# A helical minibinder against a flea ubiquitin-like protein

The starting design was an 84-residue, four-helix minibinder modelled against the putative ubiquitin-like protein 4a of Pulicidae, possibly just one domain of it. Its helices 2 and 3 lay against the target's C-terminal helices, while helices 1 and 4 met the target's tail.

Target: MKILIKVLKGNDCWLEVNKDTTIKQIKTEAMSRLNISGPQQTLLLAGRPLIDENSVEFYDSIQEGTKLLLVIKKQEILNLNDELVKYLKKFYSDDTAQQLAKSFMIEFKRKTALLSLDDIERLASSDIL

Starting binder: MSEEEEEELEELMEKIFEALKEVFKSEDIAIVLLPLIYEFAENEEEIDKFERILKESGILSEEEVEKIMKIIRKYAKKLRKVLQ

The two are predicted to dock like this:
Amino acid sequence: MKILIKVLKGNDCWLEVNKDTTIKQIKTEAMSRLNISGPQQTLLLAGRPLIDENSVEFYDSIQEGTKLLLVIKKQEILNLNDELVKYLKKFYSDDTAQQLAKSFMIEFKRKTALLSLDDIERLASSDIL
Amino acid sequence: MSEEEEEELEELMEKIFEALKEVFKSEDIAIVLLPLIYEFAENEEEIDKFERILKESGILSEEEVEKIMKIIRKYAKKLRKVLQ
Repeated sequence: MKILIKVLKGNDCWLEVNKDTTIKQIKTEAMSRLNISGPQQTLLLAGRPLIDENSVEFYDSIQEGTKLLLVIKKQEILNLNDELVKYLKKFYSDDTAQQLAKSFMIEFKRKTALLSLDDIERLASSDIL
Repeated sequence: MSEEEEEELEELMEKIFEALKEVFKSEDIAIVLLPLIYEFAENEEEIDKFERILKESGILSEEEVEKIMKIIRKYAKKLRKVLQ
């Protein structure tokens, strides 16, 4: 059966699931297809949180065309940004620290995705210094 | 801290900055990572906290986090020797 996974201010995706599919598996597949990540995510059905260990069959309301809302805990993303700003304020003005943290969050993901893990490991093993 | 030690610190920080720019092809990343590494050299306990926060943020895979943290720990250790 096909269900719709909606993300606030993001793309939606359709997933093929069966009665044995767990809520955890749905979350993992949705995150992968939408190319999003986050430390905590919750699926909601009509505002009710679904439990990771339960299967689709456990929830009577899950059927063809059912819409689930995927919520990623925004606080965890803000915690990294807040932590970066905390350190950067020791060296830069408050405005500059906030701008640098914002730019870093975007560029670090992009640029690290362009590097191979072998390139990163070579730098870590390098005796350049 | 003597003038000689300050000069050695400045030279090391410049070398780390240039290395970070070359790896990430981004001055914006290097500008942020350098002061973080300096802070971790002074406060070793902050390294583990940052690693946990980075893992929980989900912007990188756990393997990517592990590799990046190796770099951060290596350079923090080098700075710590000069700061002592």

Every structure and effect on binding here was computed, not measured. Each trial swapped binder residues in the best design so far, called the template.

## Helix 4 and the hydrophobic contacts

The first trial, Lys67Trp, replaced a lysine that touched target Ile120 and formed a salt bridge with Glu121. The variant was predicted to come out level with the template, which stayed unchanged. Tryptophan touched both residues and target Leu117, so extra packing may have offset the lost charge pair.

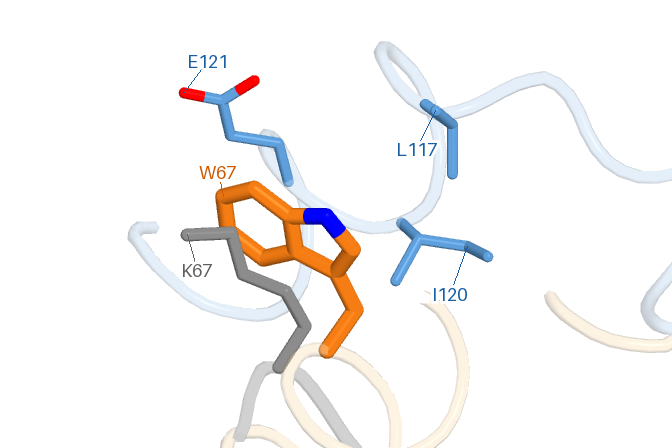
Lys67Trp beside target Leu117, Ile120 and Glu121, with the old side chain gray, the new one orange and target residues blue. Only one of the repeated predictions is pictured each time, with dashes for its possible hydrogen bonds; the text follows the consensus of the predictions, so the two can differ.

In Val32Ala/Phe50Met, the valine had rested on target Leu88, Leu100 and Phe104, and the phenylalanine on Leu80 and Leu84. The variant was expected to bind less tightly than the template. It had no reliable pose; either swap could have loosened the hydrophobic packing.

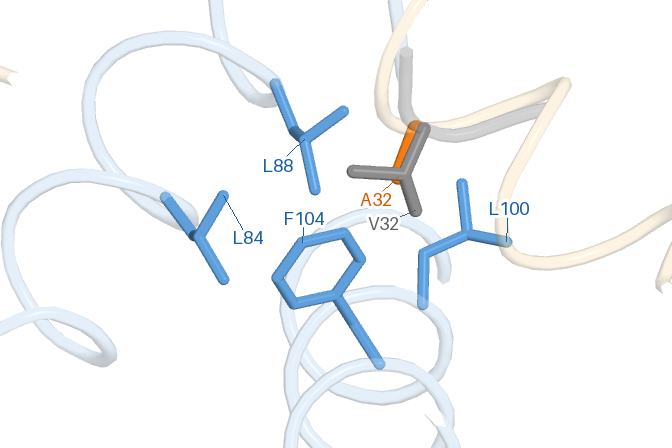
Val32Ala with target Leu84, Leu88, Leu100 and Phe104.

Ile16Val/Phe24Arg changed the residues touching target Leu129 and target Phe108 and Leu115, respectively. The pair was predicted to be detrimental to binding. Its placement was uncertain. Arginine seems ill suited to that greasy patch, but its effect was not isolated.

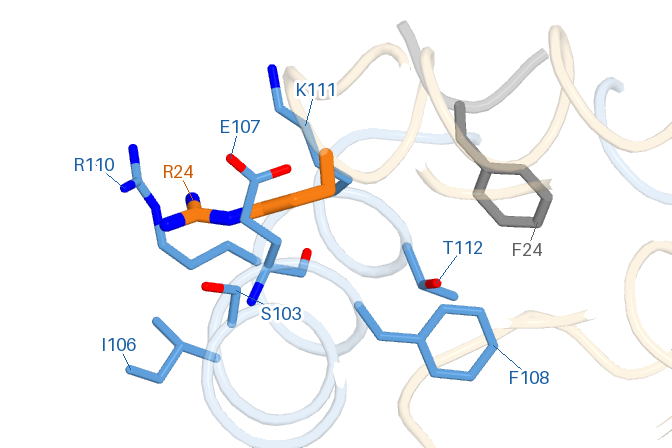
Phe24Arg laid onto the earlier pose, near target Glu107, Phe108 and Lys111.

Val32Tyr returned to the valine against target Leu88, Leu100 and Phe104. Computed affinity declined, and no dependable pose emerged. Taken with the alanine variant, this suggested a site suited to a medium-sized hydrophobic side chain.

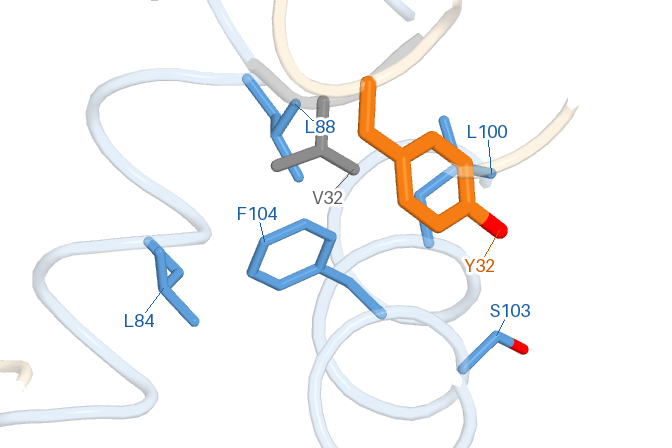
Val32Tyr among target Leu88, Leu100 and Phe104.

## Helix 1 and the end of helix 2

Val23Leu lengthened a side chain that touched only target Leu123. The prediction was that it probably bound better, and it became the template. Leucine also reached target Leu115 and Ile120, apparently filling a hydrophobic hollow more completely.

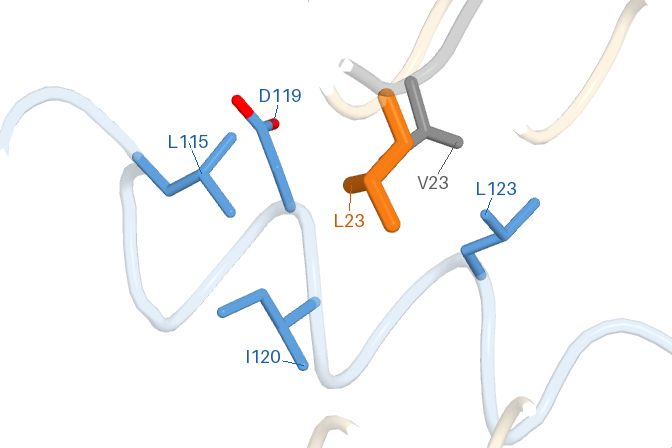
Val23Leu with target Leu115, Ile120 and Leu123.

Phe40Tyr added a hydroxyl to the ring lying against target Tyr87. If tested, it was expected to fall behind the template. The model could not place it confidently; perhaps the hydroxyl was crowded or lacked a hydrogen-bond partner.

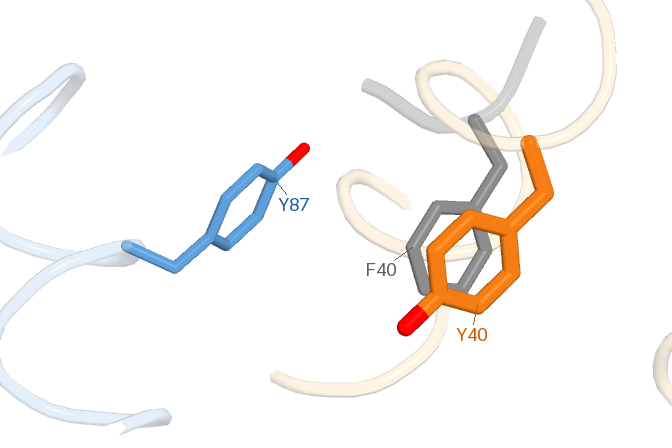
Phe40Tyr next to target Tyr87.

Leu23Asn/Lys49Val altered the leucine on target Leu115, Ile120 and Leu123, and a helix 3 lysine paired with target Glu83 near Lys86. Weaker binding was predicted. No trustworthy pose resulted, and either a polar amide among hydrocarbons or the missing salt bridge could have been responsible.

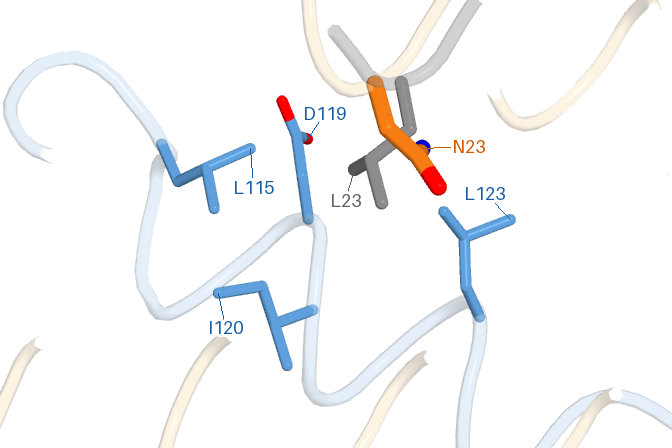
Leu23Asn with target Leu115, Ile120 and Leu123.

In Glu39Lys/Lys78Trp, the glutamate had touched target Tyr87 and paired with Lys90, while the lysine had hydrogen-bonded to target Leu129's backbone. The combination was modelled as harmful to binding. The pose was unresolved. Charge reversal beside target Lys90 could have caused repulsion, though the tryptophan may also have mattered.

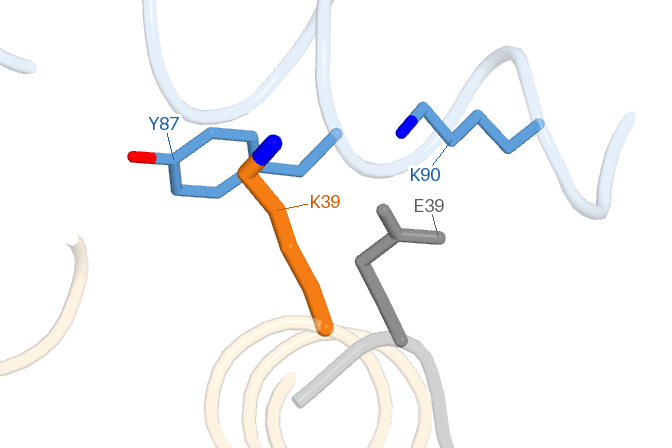
Glu39Lys beside target Tyr87 and Lys90.

Ala19Gln enlarged a residue that only grazed target Leu123 and Leu129. Predicted affinity improved, and the swap was carried forward. Glutamine settled against target Ile128, as did binder Leu12 and Lys15, suggesting that its longer reach helped engage the tail.

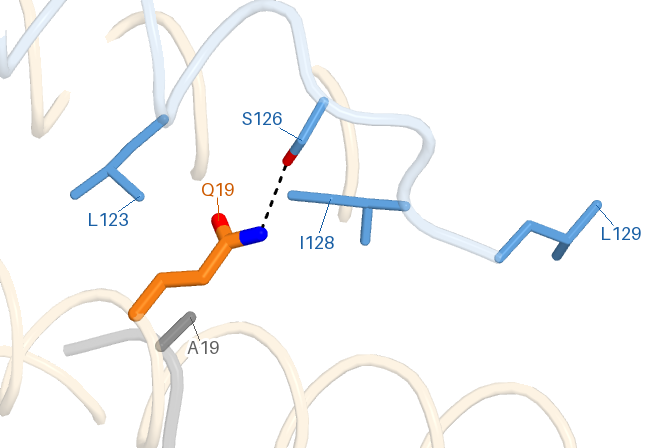
Ala19Gln with target Leu123, Ser126, Ile128 and Leu129.

## Along helix 4

Ile68Phe replaced an isoleucine resting on target Phe108 and Thr112. By the calculation, it probably bound worse than the template. The ring kept only Phe108, and binder Leu23 lost target Asp119 and Ile120, so the added bulk may have disturbed nearby packing.

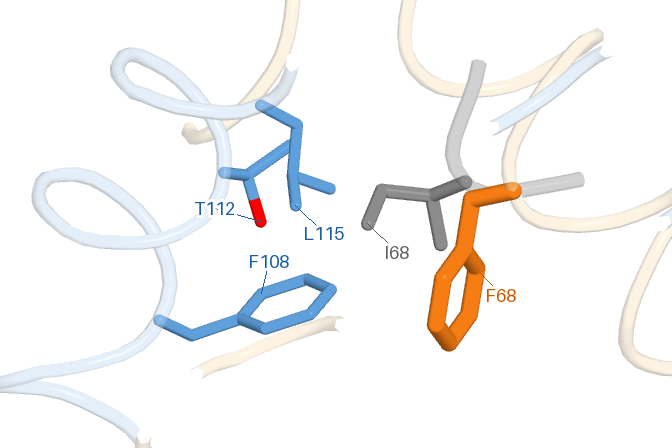
Ile68Phe with target Phe108, Thr112 and Leu115.

Phe40Glu/Glu64Lys changed the ring on target Tyr87 and a glutamate that touched target Thr112 and Ala113 and paired with Lys109. The variant was predicted to finish far behind the template. The pose shifted, and Glu40 found no stable partner. Lys64 hydrogen-bonded to the backbone of target Thr112 and Leu115 and touched Leu117 and Ile120. Losing the aromatic contact, the salt bridge or both could explain the drop.

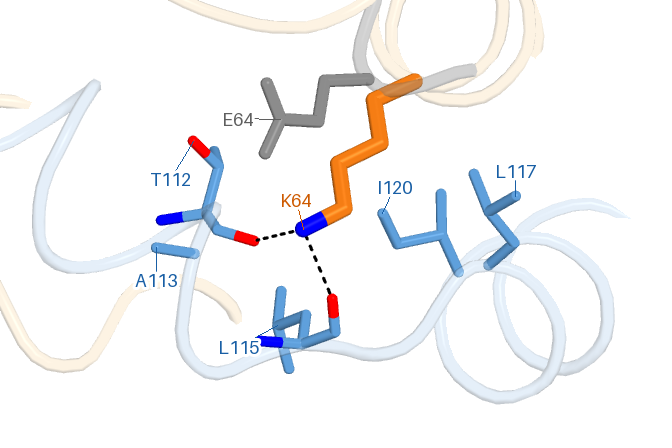
Glu64Lys, with the old binder laid onto the new pose, near target Thr112, Leu115, Leu117 and Ile120.

Ile71Leu reshaped a side chain touching target Ile120. It was expected to bind more tightly and became the template. Leucine lay on target Leu123 and Ala124 instead, and binder Phe24 and Ile29 regained target Phe108. Moving the branch point outward probably improved the fit.

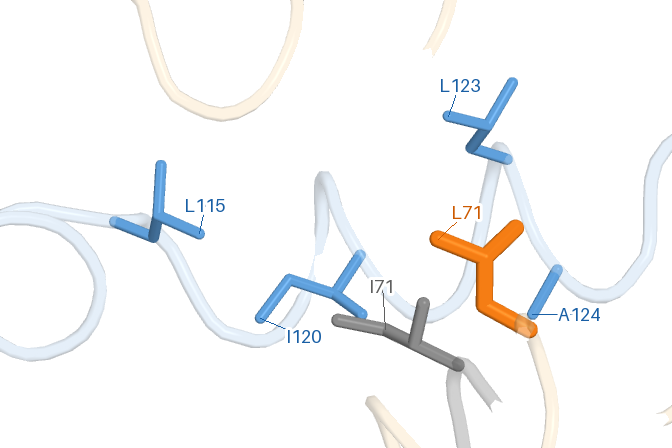
Ile71Leu with target Ile120, Leu123 and Ala124.

## The loop and its surrounding helices

Glu42Lys/Ile59Leu changed a glutamate with no lasting target contact and a loop isoleucine touching target Leu80 and Lys109. The pair was predicted to benefit binding, and both were kept. Lys42 likewise had no stable partner, while Leu59 added target Met105. That contact offered a plausible reason, although an indirect effect of the charge change remained possible.

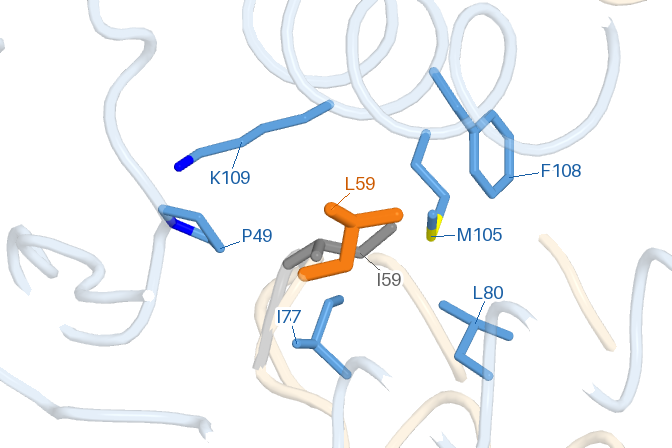
Ile59Leu, with the old binder laid onto the new pose, near target Leu80, Met105 and Lys109.

In Pro35Leu/Glu64His, the proline had touched target Phe91, and the glutamate target Thr112 and Leu117. Modelled affinity rose, and both swaps entered the template. Leu35 added target Tyr92, while His64 kept the glutamate's contacts and hydrogen-bonded to the backbone of target Thr112 and Leu115. Either could have helped, and removing a proline may have steadied helix 2. Lys64 had made similar bonds in a poorly ranked variant, so these were no guarantee.

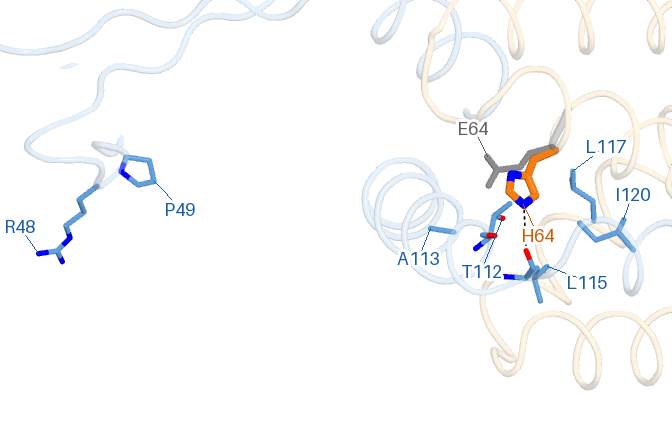
Glu64His with target Thr112, Leu115 and Leu117.

Ile53Val shortened a helix 3 residue touching target Asn79, Leu80 and Glu83. In the model it probably bound about as well as the template, and it was not adopted. Valine traded target Glu83 for Leu78 and kept the others, apparently an even exchange.

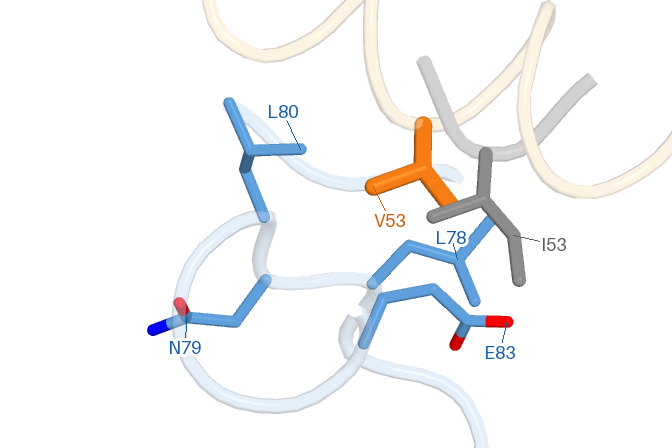
Ile53Val with target Leu78, Asn79, Leu80 and Glu83.

Leu35Pro/Leu59Ile reverted the leucine on target Phe91 and Tyr92 and the one on target Leu80, Met105 and Lys109. The variant was expected to trail the template. The Tyr92 and Met105 contacts disappeared, supporting the value of the two leucines together without separating their contributions.

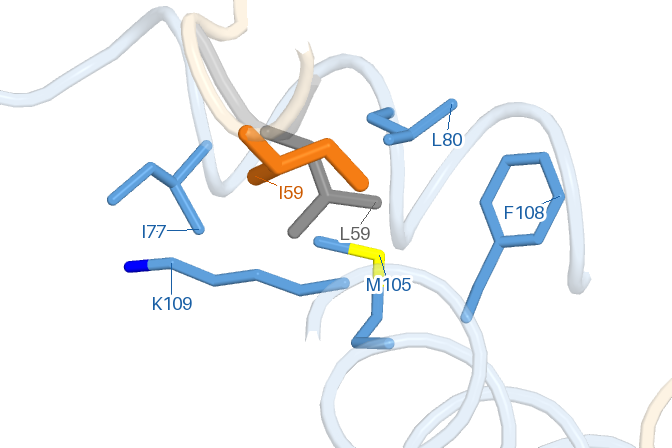
Leu59Ile with target Leu80, Met105 and Lys109.

Ile16Val/Leu71Tyr changed an isoleucine that just brushed target Leu129 and the leucine on target Leu123 and Ala124. Looser binding was predicted. Tyr71 kept the leucine's partners, but Val16 had no consistent contact, and binder Leu12 and Gln19 lost contacts with the target's tail. Either swap might have weakened that grip.

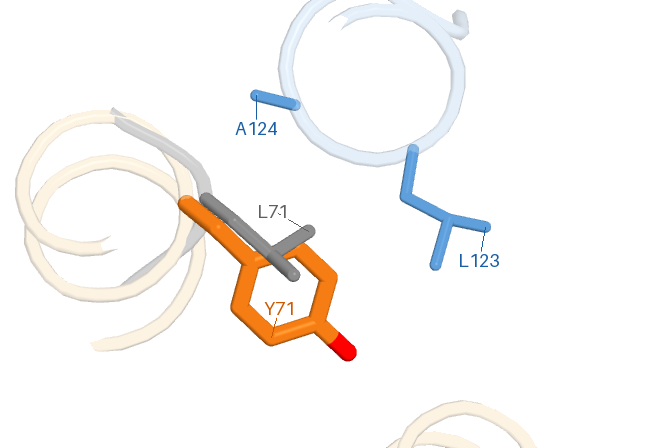
Leu71Tyr against target Leu123 and Ala124.

## What this target wants from a binder

The best design carried Ala19Gln/Val23Leu/Pro35Leu/Glu42Lys/Ile59Leu/Glu64His/Ile71Leu. It was predicted to bind far better than the start, with a confidently modelled interface.

Final binder: MSEEEEEELEELMEKIFEQLKELFKSEDIAIVLLLLIYEFAKNEEEIDKFERILKESGLLSEEHVEKIMKLIRKYAKKLRKVLQ

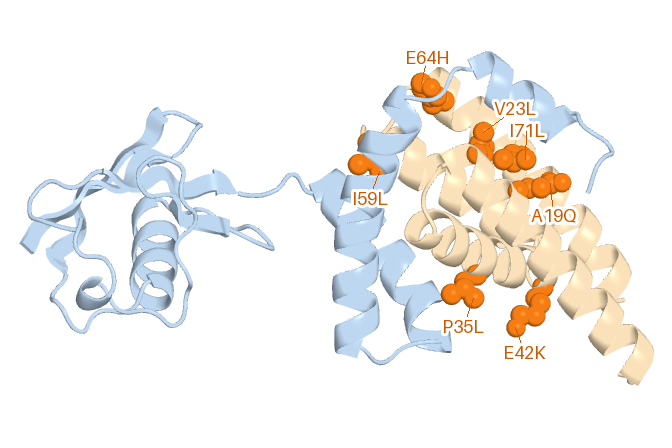
The final complex, with the target pale blue, the binder pale orange and side chains that differ from the start as orange spheres.

The predictions favored a broad, closely fitted hydrophobic face. Single swaps supported binder Leu23 and Leu71 around target Leu123, Val32 against target Leu88, Leu100 and Phe104, Phe40 on target Tyr87, and Ile68 on target Phe108. Binder Gln19 suited the target's tail, where it hydrogen-bonded to Ile128's backbone in the final model.

Paired swaps gave less direct support for binder leucines at 35 and 59, histidine at 64, phenylalanines at 24 and 50, and Glu39 opposite target Lys90. Binder positions 53 and 67 each tolerated the alternative tried.

The models argued against larger aromatics at binder positions 32 and 68 and against even an added hydroxyl at 40. More tentatively, they disfavored shrinking Val32, putting polar or charged groups at 23, 24 or 40, and reversing the charge at 39.